User: What surface does this 90-residue minibinder cover on its target, a CMP/dCMP-type deaminase domain-containing protein?

Target: MERAQEFDLAFMRCAESIAELSRCTRLKVGAIIVKDGNIISMGYNGTPKGFDNCCEVEVNKWNEELQEEETVLATKEEVLHAEANAITKAAKSTYSTDGASLYCTDSCCFGCAKLIVQAGISSFFYKRAYRDQSGLDLLRKAGIKVTQVTY

Starting binder: DEEREEIRRRFLADAEAAELIAERTEEQLEEATDEEEREFLRGNAEILREIAEEFEKEVEALEESPDDSPAEVVANLVEAMRERFKRFLD

This is the structural model for those sequences.
């Protein structure tokens, strides 16, 4: 294993540790931003500072297979994604995200991909992929290096 | 049981990862001349070393407290990690 890959795995493990701090129950996601080999910011999915920590709300959803309403858990609208929290925390710091790498335990949605592009992130690393690849596709279109980390 | 062994394996890997990053940060500190950069690197290396120690401590606790459930072990780690990451989470 190349030394560069060794550090990518190590940073992804740190992102997984951050994910454990999430108070969301449906999915725990962690992200870190790395520049010049150093962690400059981190975040997990959660409600904004000062808000209630509960991330989910029950909603009724039409089930096409059963042809009936069912109650499911949905993520509250104010819940920020891990990537967004990491980027916005960096915005409050003295460290620029321009040219940095972002390690996220999960692939990004399209909304977060827009933020990642505008933050100047040059490399995006993820472990788990979603079916919807529109976020990753936007990153690739913007010239961002996209790498899946597995272990 | 299998669940406890998986947590043990995960925590040891997490400790090793934090140590690997800390070692590189310390190497960078040796070469850095800017005092603000040196202070940043020193702080990061210290935090990463402390994080590694917390993971190793929880692995030891798994062996010494067989009655604690896997969920309790993870909860204890999460609480300790919140304190260590406080600088980055605020």
């Amino acid at each position: 294993m190349e030394r560069a890959q060794e550090f990518d795995l190590a940073f992804m493990r740190c992102a997984e540790s951050i994910a454990e701090l999430s108070r969301c129950t449906r999915l725990k996601v962690g992200a870190i931003i790395v520049k010049d080999g150093n962690i400059i910011s981190m975040g997990y999915n959660g409600t904004p500072k000062g808000f209630d920590n509960c991330c989910e709300v029950e909603v009724n959803k039409w089930n096409e297979e059963l042809q009936e309403e069912e109650t499911v858990l949905a993520t509250k609208e104010e819940v920020l994604h891990a990537e967004a929290n990491a980027i916005t925390k960096a915005a409050k710091s003295t460290y620029s995200t321009d040219g940095a790498s972002l390690y996220c335990t999960d692939s990004c949605c399209f909304g977060c991909a827009k933020l990642i592009v505008q933050a100047g992130i040059s490399s995006f690393f993820y472990k788990r992929a979603y079916r919807d690849q529109s976020g990753l596709d936007l990153l690739r279109k913007a010239g961002i290096k996209v790498t899946q980390v597995t272990y | 049981d299998e669940e406890r062994e998986e947590i043990r394996r995960r925590f040891l890997a997490d400790a090793e990862a934090a140590e690997l990053i800390a070692e590189r940060t310390e190497e960078q500190l040796e070469e850095a001349t800017d005092e603000e950069e040196r202070e940043f690197l020193r702080g990061n290396a210290e935090i990463l070393r402390e994080i590694a120690e917390e993971f190793e401590k929880e692995v030891e606790a798994l062996e010494e407290s067989p009655d604690d459930s896997p969920a309790e072990v993870v909860a204890n780690l999460v609480e300790a990690m919140r304190e260590r990451f406080k600088r980055f989470l605020d």

Reply: It covers one face of the target helix running from E6 to L21, the neighbouring strand residues from N38 to Y44, and nearby K89 and Y95. The surface mixes hydrophobic side chains, such as target F7, L21 and M42, with charged ones, such as target R13 and E20. Binder helix 1 lies along the target helix, helix 2 meets the strand, and helix 3 reaches target L21, M42 and K89. All structures and binding outcomes here are computed, and none comes from an experiment.

User: Taking the starting binder as the parent sequence, does R10Y+L89E make association less stable?

Reply: Yes, it is predicted to be far less stable, so the parent stays. In helix 1, binder R10 forms a salt bridge with target E20, whereas tyrosine only grazes target R13 and K127. In helix 3, binder L89 rests against target M42 and Y44, and glutamate trades that packing for a salt bridge with target K89. Either the lost charge pair or the lost hydrophobic contact could be responsible.

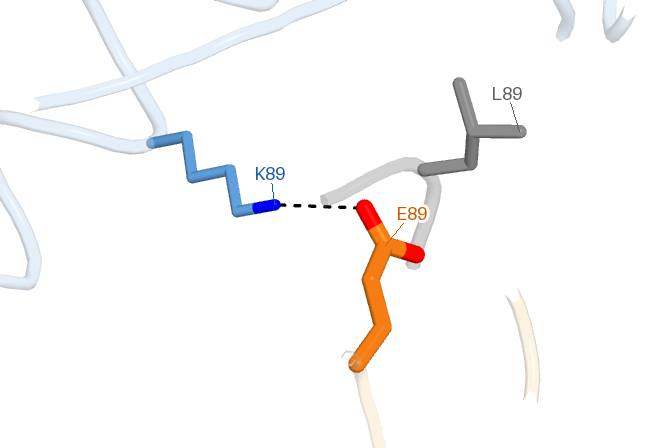
L89E beside target K89, with the old binder laid onto the new pose, the old side chain gray, the new one orange and the target blue. Only one of the repeated predictions is pictured each time, with dashes for its possible hydrogen bonds; the discussion ignores those that don't recur across predictions.

User: Is complex formation favoured or disfavoured by D14Y?

Reply: Favoured, according to the prediction, and this mutant becomes the parent sequence. Binder D14, in helix 1, pairs with target R13. Tyrosine gives up that salt bridge but lies across target E16, S17 and E20 and hydrogen-bonds to E20, while binder F55 gains contact with target S17. A neutral ring plausibly suits this spot because it covers more surface and offers a hydroxyl to an acidic neighbourhood.

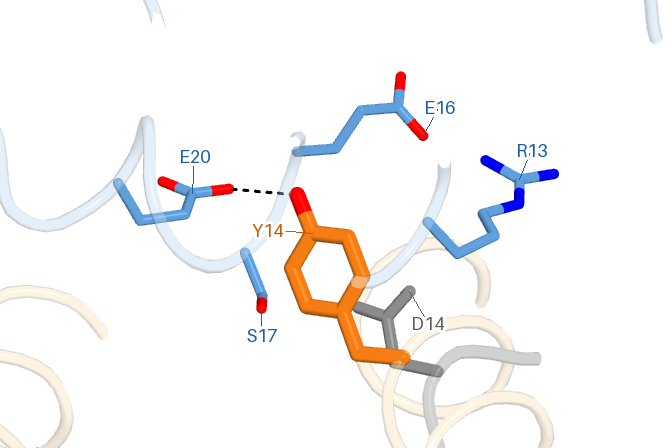
D14Y with target R13, E16, S17 and E20.

User: After R24W+R82T, how well does this binder bind?

Reply: About as well as before, the prediction suggests, so neither replacement is kept. In helix 1, tryptophan extends the contact of binder R24 with target F7 to include E6 and A10. In helix 3, threonine loses the packing and backbone hydrogen bond that binder R82 makes with target L21, but also removes a positive charge near target R23. Gains and losses may cancel.

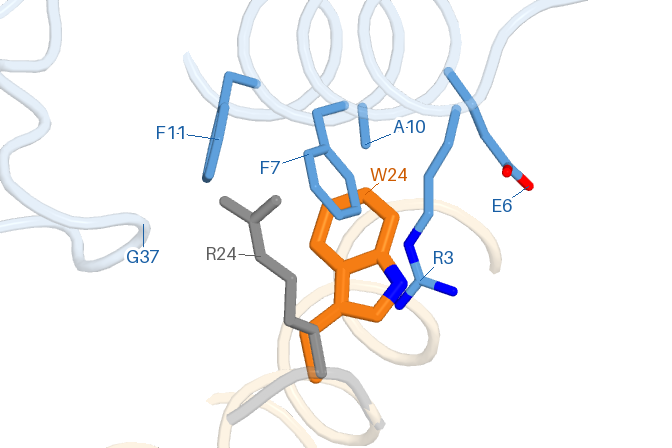
R24W with target residues including E6, F7 and A10.

User: Does D90Q make association less stable?

Reply: No, computed stability is about the same, and the parent is unchanged. Binder D90 ends the chain and has no lasting contact with the target. Glutamine merely brushes target K89, so little appears to be gained or lost.

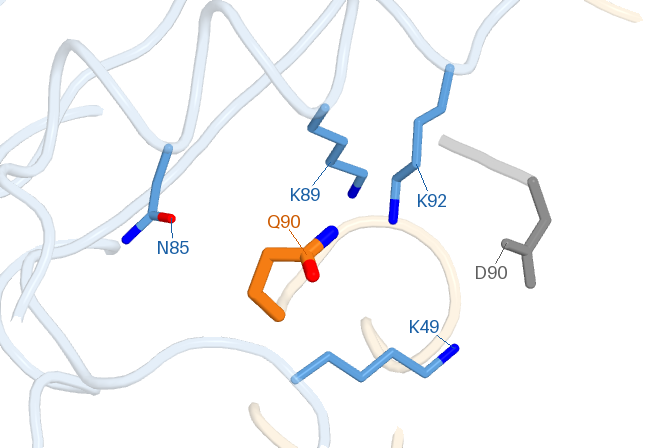
D90Q with target K49, N85, K89 and K92, the old binder laid onto the new pose.

User: Is complex formation favoured or disfavoured by L89A?

Reply: Neither; predicted formation is essentially unaffected, and leucine stays. In this parent, binder L89 touches target I39 through M42 and K89. Alanine reaches only target I40, while binder Y14 gains contact with target R13. The leucine's bulk seems dispensable here, despite the surface it covers.

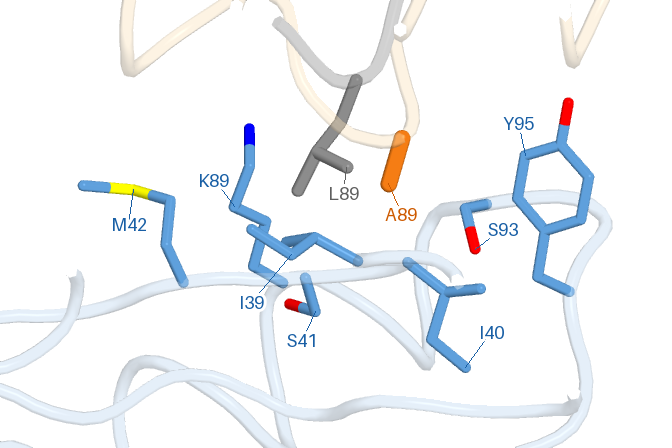
L89A with target residues including I39, I40, M42 and K89.

User: How well does the binder bind after F40R?

Reply: It is expected to bind about as well as before, and the replacement is not adopted. Binder F40, in helix 2, lies against target N38 and Y95. Arginine loses the former but still packs against target Y95 and adds a hydrogen bond to it, which may compensate in this parent.

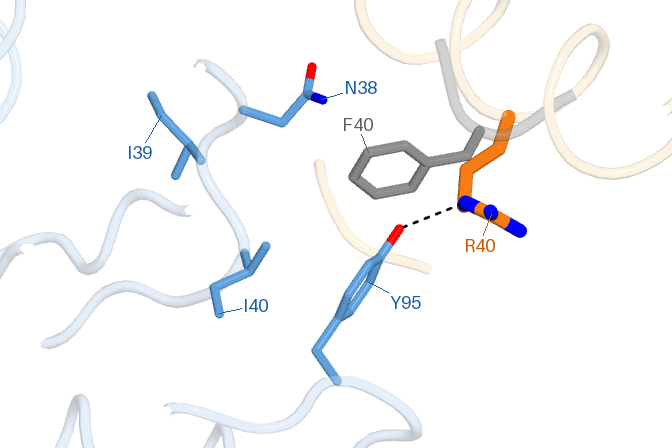
F40R with target N38, I39, I40 and Y95.

User: Does F85M destabilise the association?

Reply: No, modelled stability is much the same, so phenylalanine remains. Binder F85, in helix 3, sits against target S17, I18 and L21. Methionine meets target M42 instead, and binder M81 picks up contact with target L21. One hydrophobic arrangement apparently substitutes for another.

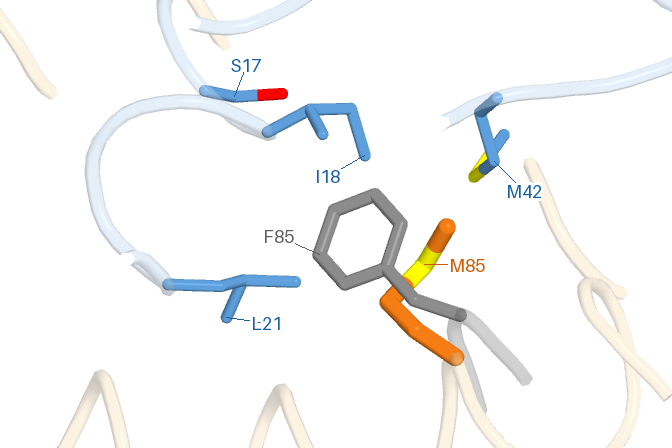
F85M with target S17, I18, L21 and M42.

User: Is complex formation favoured or disfavoured by M81K+D90Q?

Reply: Favoured in the prediction, so both replacements join D14Y in the parent sequence. Binder M81, in helix 3, has no persistent target contact, whereas lysine packs against target L21, presumably through its hydrocarbon stem. Binder Q90 only skims target K89 and K92. Helix 1 contacts also shift: binder Y14, I21 and R24 gain packing against target R13, F7 and G37 respectively, while binder Q28 loses its hydrogen bonds. Since D90Q alone changes little, M81K is the likelier cause, though the two could cooperate.

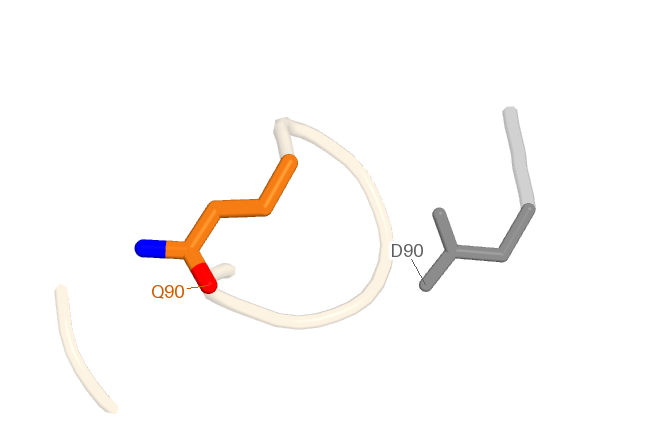
D90Q, with the old binder laid onto the new pose and no target residue close enough to draw.

User: After Q28N+R42E, how well does it bind?

Reply: Probably less well, by the prediction, so the parent stands. Binder Q28, in helix 1, lightly touches target D36 and N38, and the shorter asparagine hydrogen-bonds to N38. Binder position 42, in helix 2, has no regular target partner either way. Elsewhere, binder F11 and I21 lose their packing against target E20 and F7, and binder R24 loses its hydrogen bond to the target G37 backbone. These helix 1 losses may outweigh the gains.

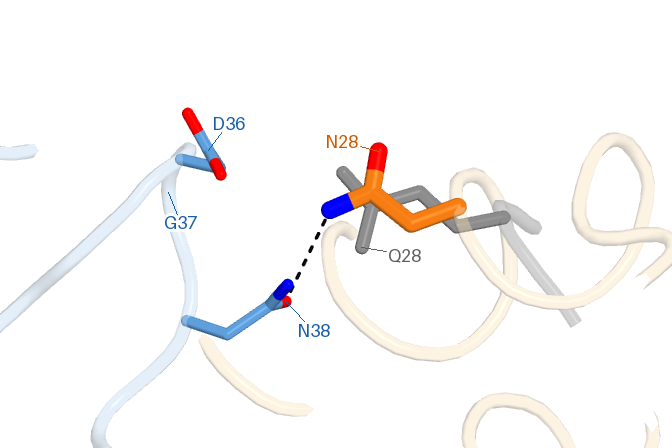
Q28N with target D36, G37 and N38.

User: Does Q28N+R87V make association less stable?

Reply: Yes, predicted stability falls, and the mutant is set aside. Binder N28 now only grazes target N38, and binder position 87, in helix 3, makes no sustained contact before or after. Binder F11 and F55 both come away from target E20. Suspicion falls on Q28N, which the previous mutant shares.

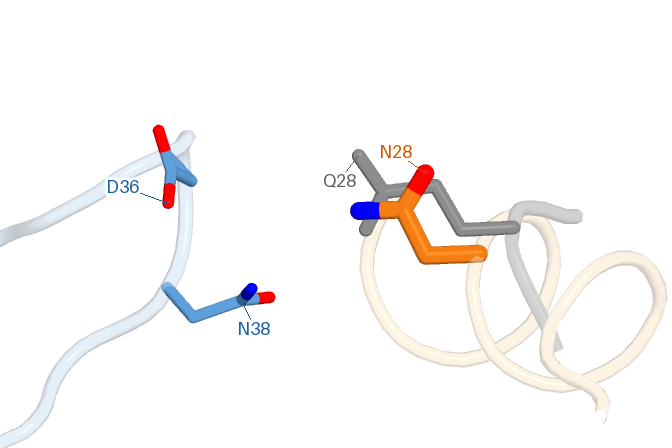
Q28N with target D36 and N38.

User: Is complex formation favoured or disfavoured by F40R+L48F?

Reply: Strongly disfavoured in the model, so neither is carried forward. In the current parent, binder F40 covers target N38, I40 and Y95, and arginine retains only Y95. Also in helix 2, binder F48 packs against target C14 and I39, which leucine hardly reaches. Despite that added packing, binder Y14 and R24 lose their hydrogen bonds to target E20 and G37. This pair alone cannot show which replacement matters.

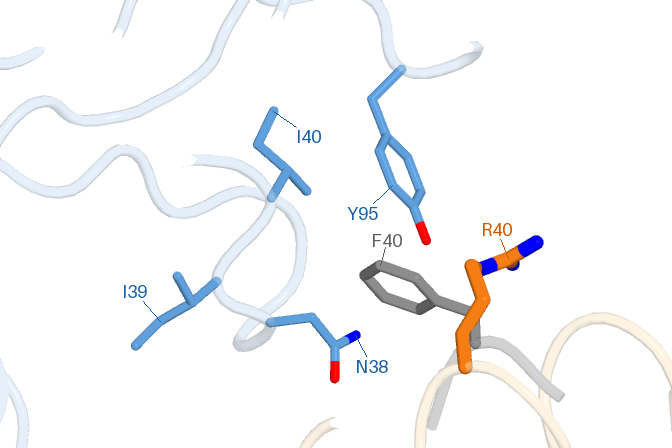
F40R beside target N38, I39, I40 and Y95.

User: With F40R alone on this parent, how well does it bind?

Reply: It is predicted to bind far less well, so F40 stays. Arginine again keeps only target Y95, and binder F11, I21 and R24 lose contacts along helix 1. The same replacement is neutral before M81K+D90Q, so its effect depends on the background. One possible reason is that phenylalanine now also covers target I40, while arginine no longer makes its compensating hydrogen bond to target Y95.

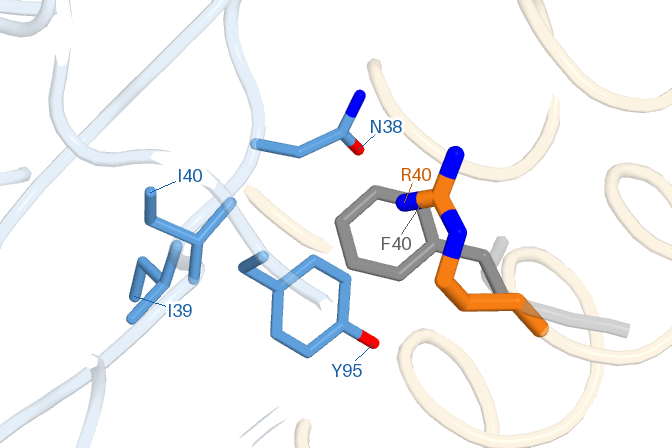
F40R near target N38, I39, I40 and Y95.

User: Does F40R+I51V make association less stable?

Reply: Yes, computed stability drops sharply, and the parent is retained. Binder R40 again gives up target N38 and I40. Trimming binder I51, in helix 2, removes only a faint touch on target S17. F40R is enough to account for a loss this large.

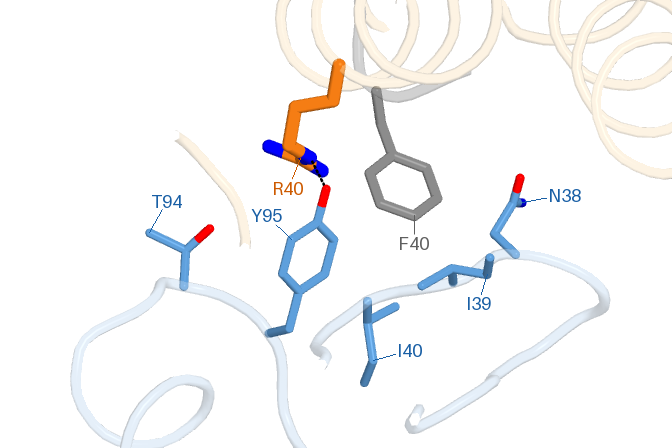
F40R with target N38, I39, I40, T94 and Y95.

User: Does F40R+D67E favour or disfavour complex formation?

Reply: It is predicted to disfavour it greatly, so this mutant is dropped too. Binder position 67 lies in a loop, where neither acid holds a target contact. Binder R40 is left with just target Y95, which again points to the loss of the phenylalanine's packing.

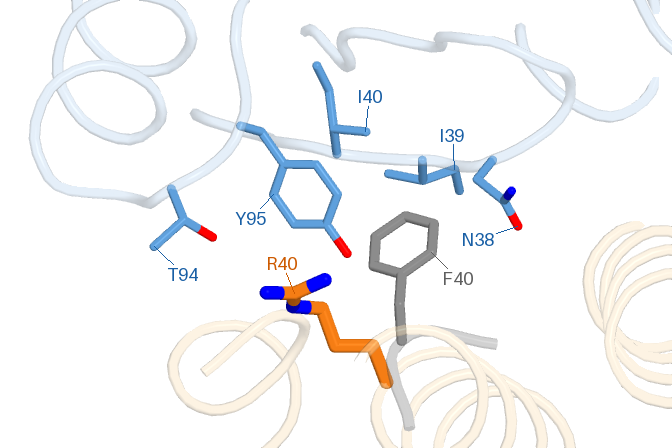
F40R beside target N38, I39, I40, T94 and Y95.

User: After A13D+R84L, how well does the binder bind?

Reply: Less well than before, the model suggests, and the parent stays. Binder A13, in helix 1, rests against target R13, and aspartate keeps that contact while adding a salt bridge. Binder position 84, in helix 3, has no consistent target partner in either form. Binder F11, I21 and N44 lose packing against target E20, F7 and I39 respectively. The new charge pair seems not to make up for this, but neither replacement can be singled out.

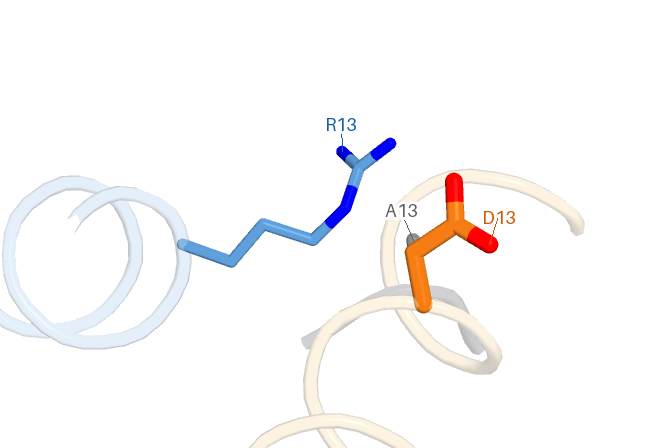
A13D with target R13.

User: Does Q28N by itself make association less stable?

Reply: Yes, it is predicted to be less stable, so glutamine is kept. Asparagine turns a glancing contact into a hydrogen bond with target N38, yet binder F11, I21 and R24 again lose contacts with target E20, F7 and G37. Every Q28N mutant fares worse, with or without that bond, so the local contacts do not explain the result. All lose the packing of binder F11, hinting at a shift in how helix 1 sits.

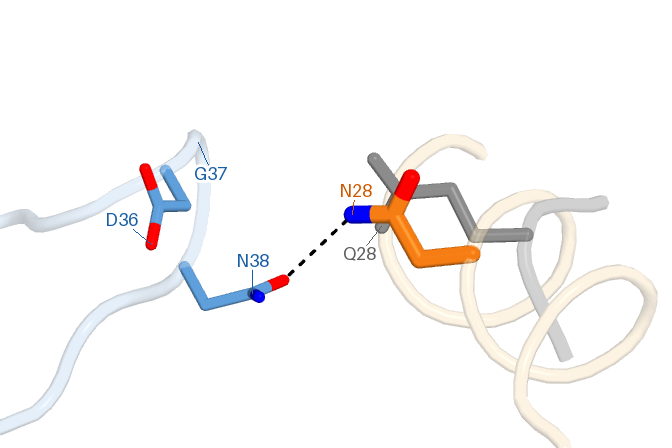
Q28N beside target D36, G37 and N38.

User: Which design is best overall?

Reply: The one carrying D14Y+M81K+D90Q, which is predicted to bind better than the starting binder and has a confidently modelled interface.

Final binder: DEEREEIRRRFLAYAEAAELIAERTEEQLEEATDEEEREFLRGNAEILREIAEEFEKEVEALEESPDDSPAEVVANLVEAKRERFKRFLQ

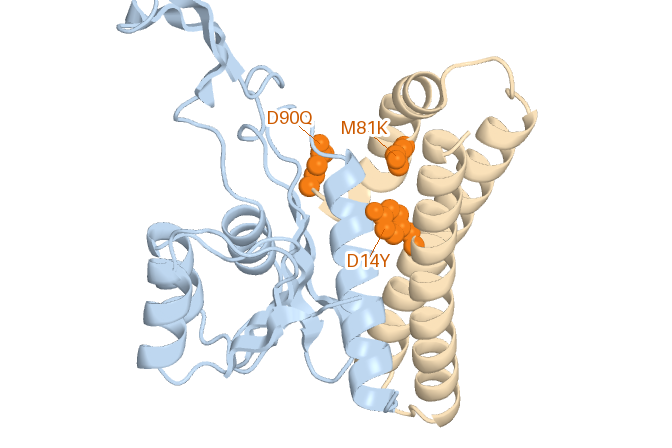
The whole final complex, with the target pale blue, the binder pale orange and the side chains that differ from the start as orange spheres.

User: What does this target want from a binder?

Reply: The predictions favour broad packing over its helix and adjacent strand. The clearest preferences are for tyrosine at binder position 14, spanning target R13 to E20 and hydrogen-bonding to E20, and for phenylalanine at binder position 40, covering target N38, I40 and Y95. Lysine at binder position 81, against target L21, is favoured at least alongside binder Q90.

In the modelled interface, binder A13, A17, L20 and I21 supply nonpolar contact with the target helix. Binder R10 and E79 pair with target E20 and R23, and binder R24, N44 and R82 hydrogen-bond to the target backbone. Not every contact looks essential, since F85M, L89A and R24W+R82T are each tolerated in an earlier parent.

The predictions argue against F40R and Q28N in the final background, and against R10Y+L89E and A13D+R84L as pairs. Several of these add a hydrogen bond or salt bridge and still fare worse, so the predictions favour new polar contacts only where the interface as a whole stays well packed.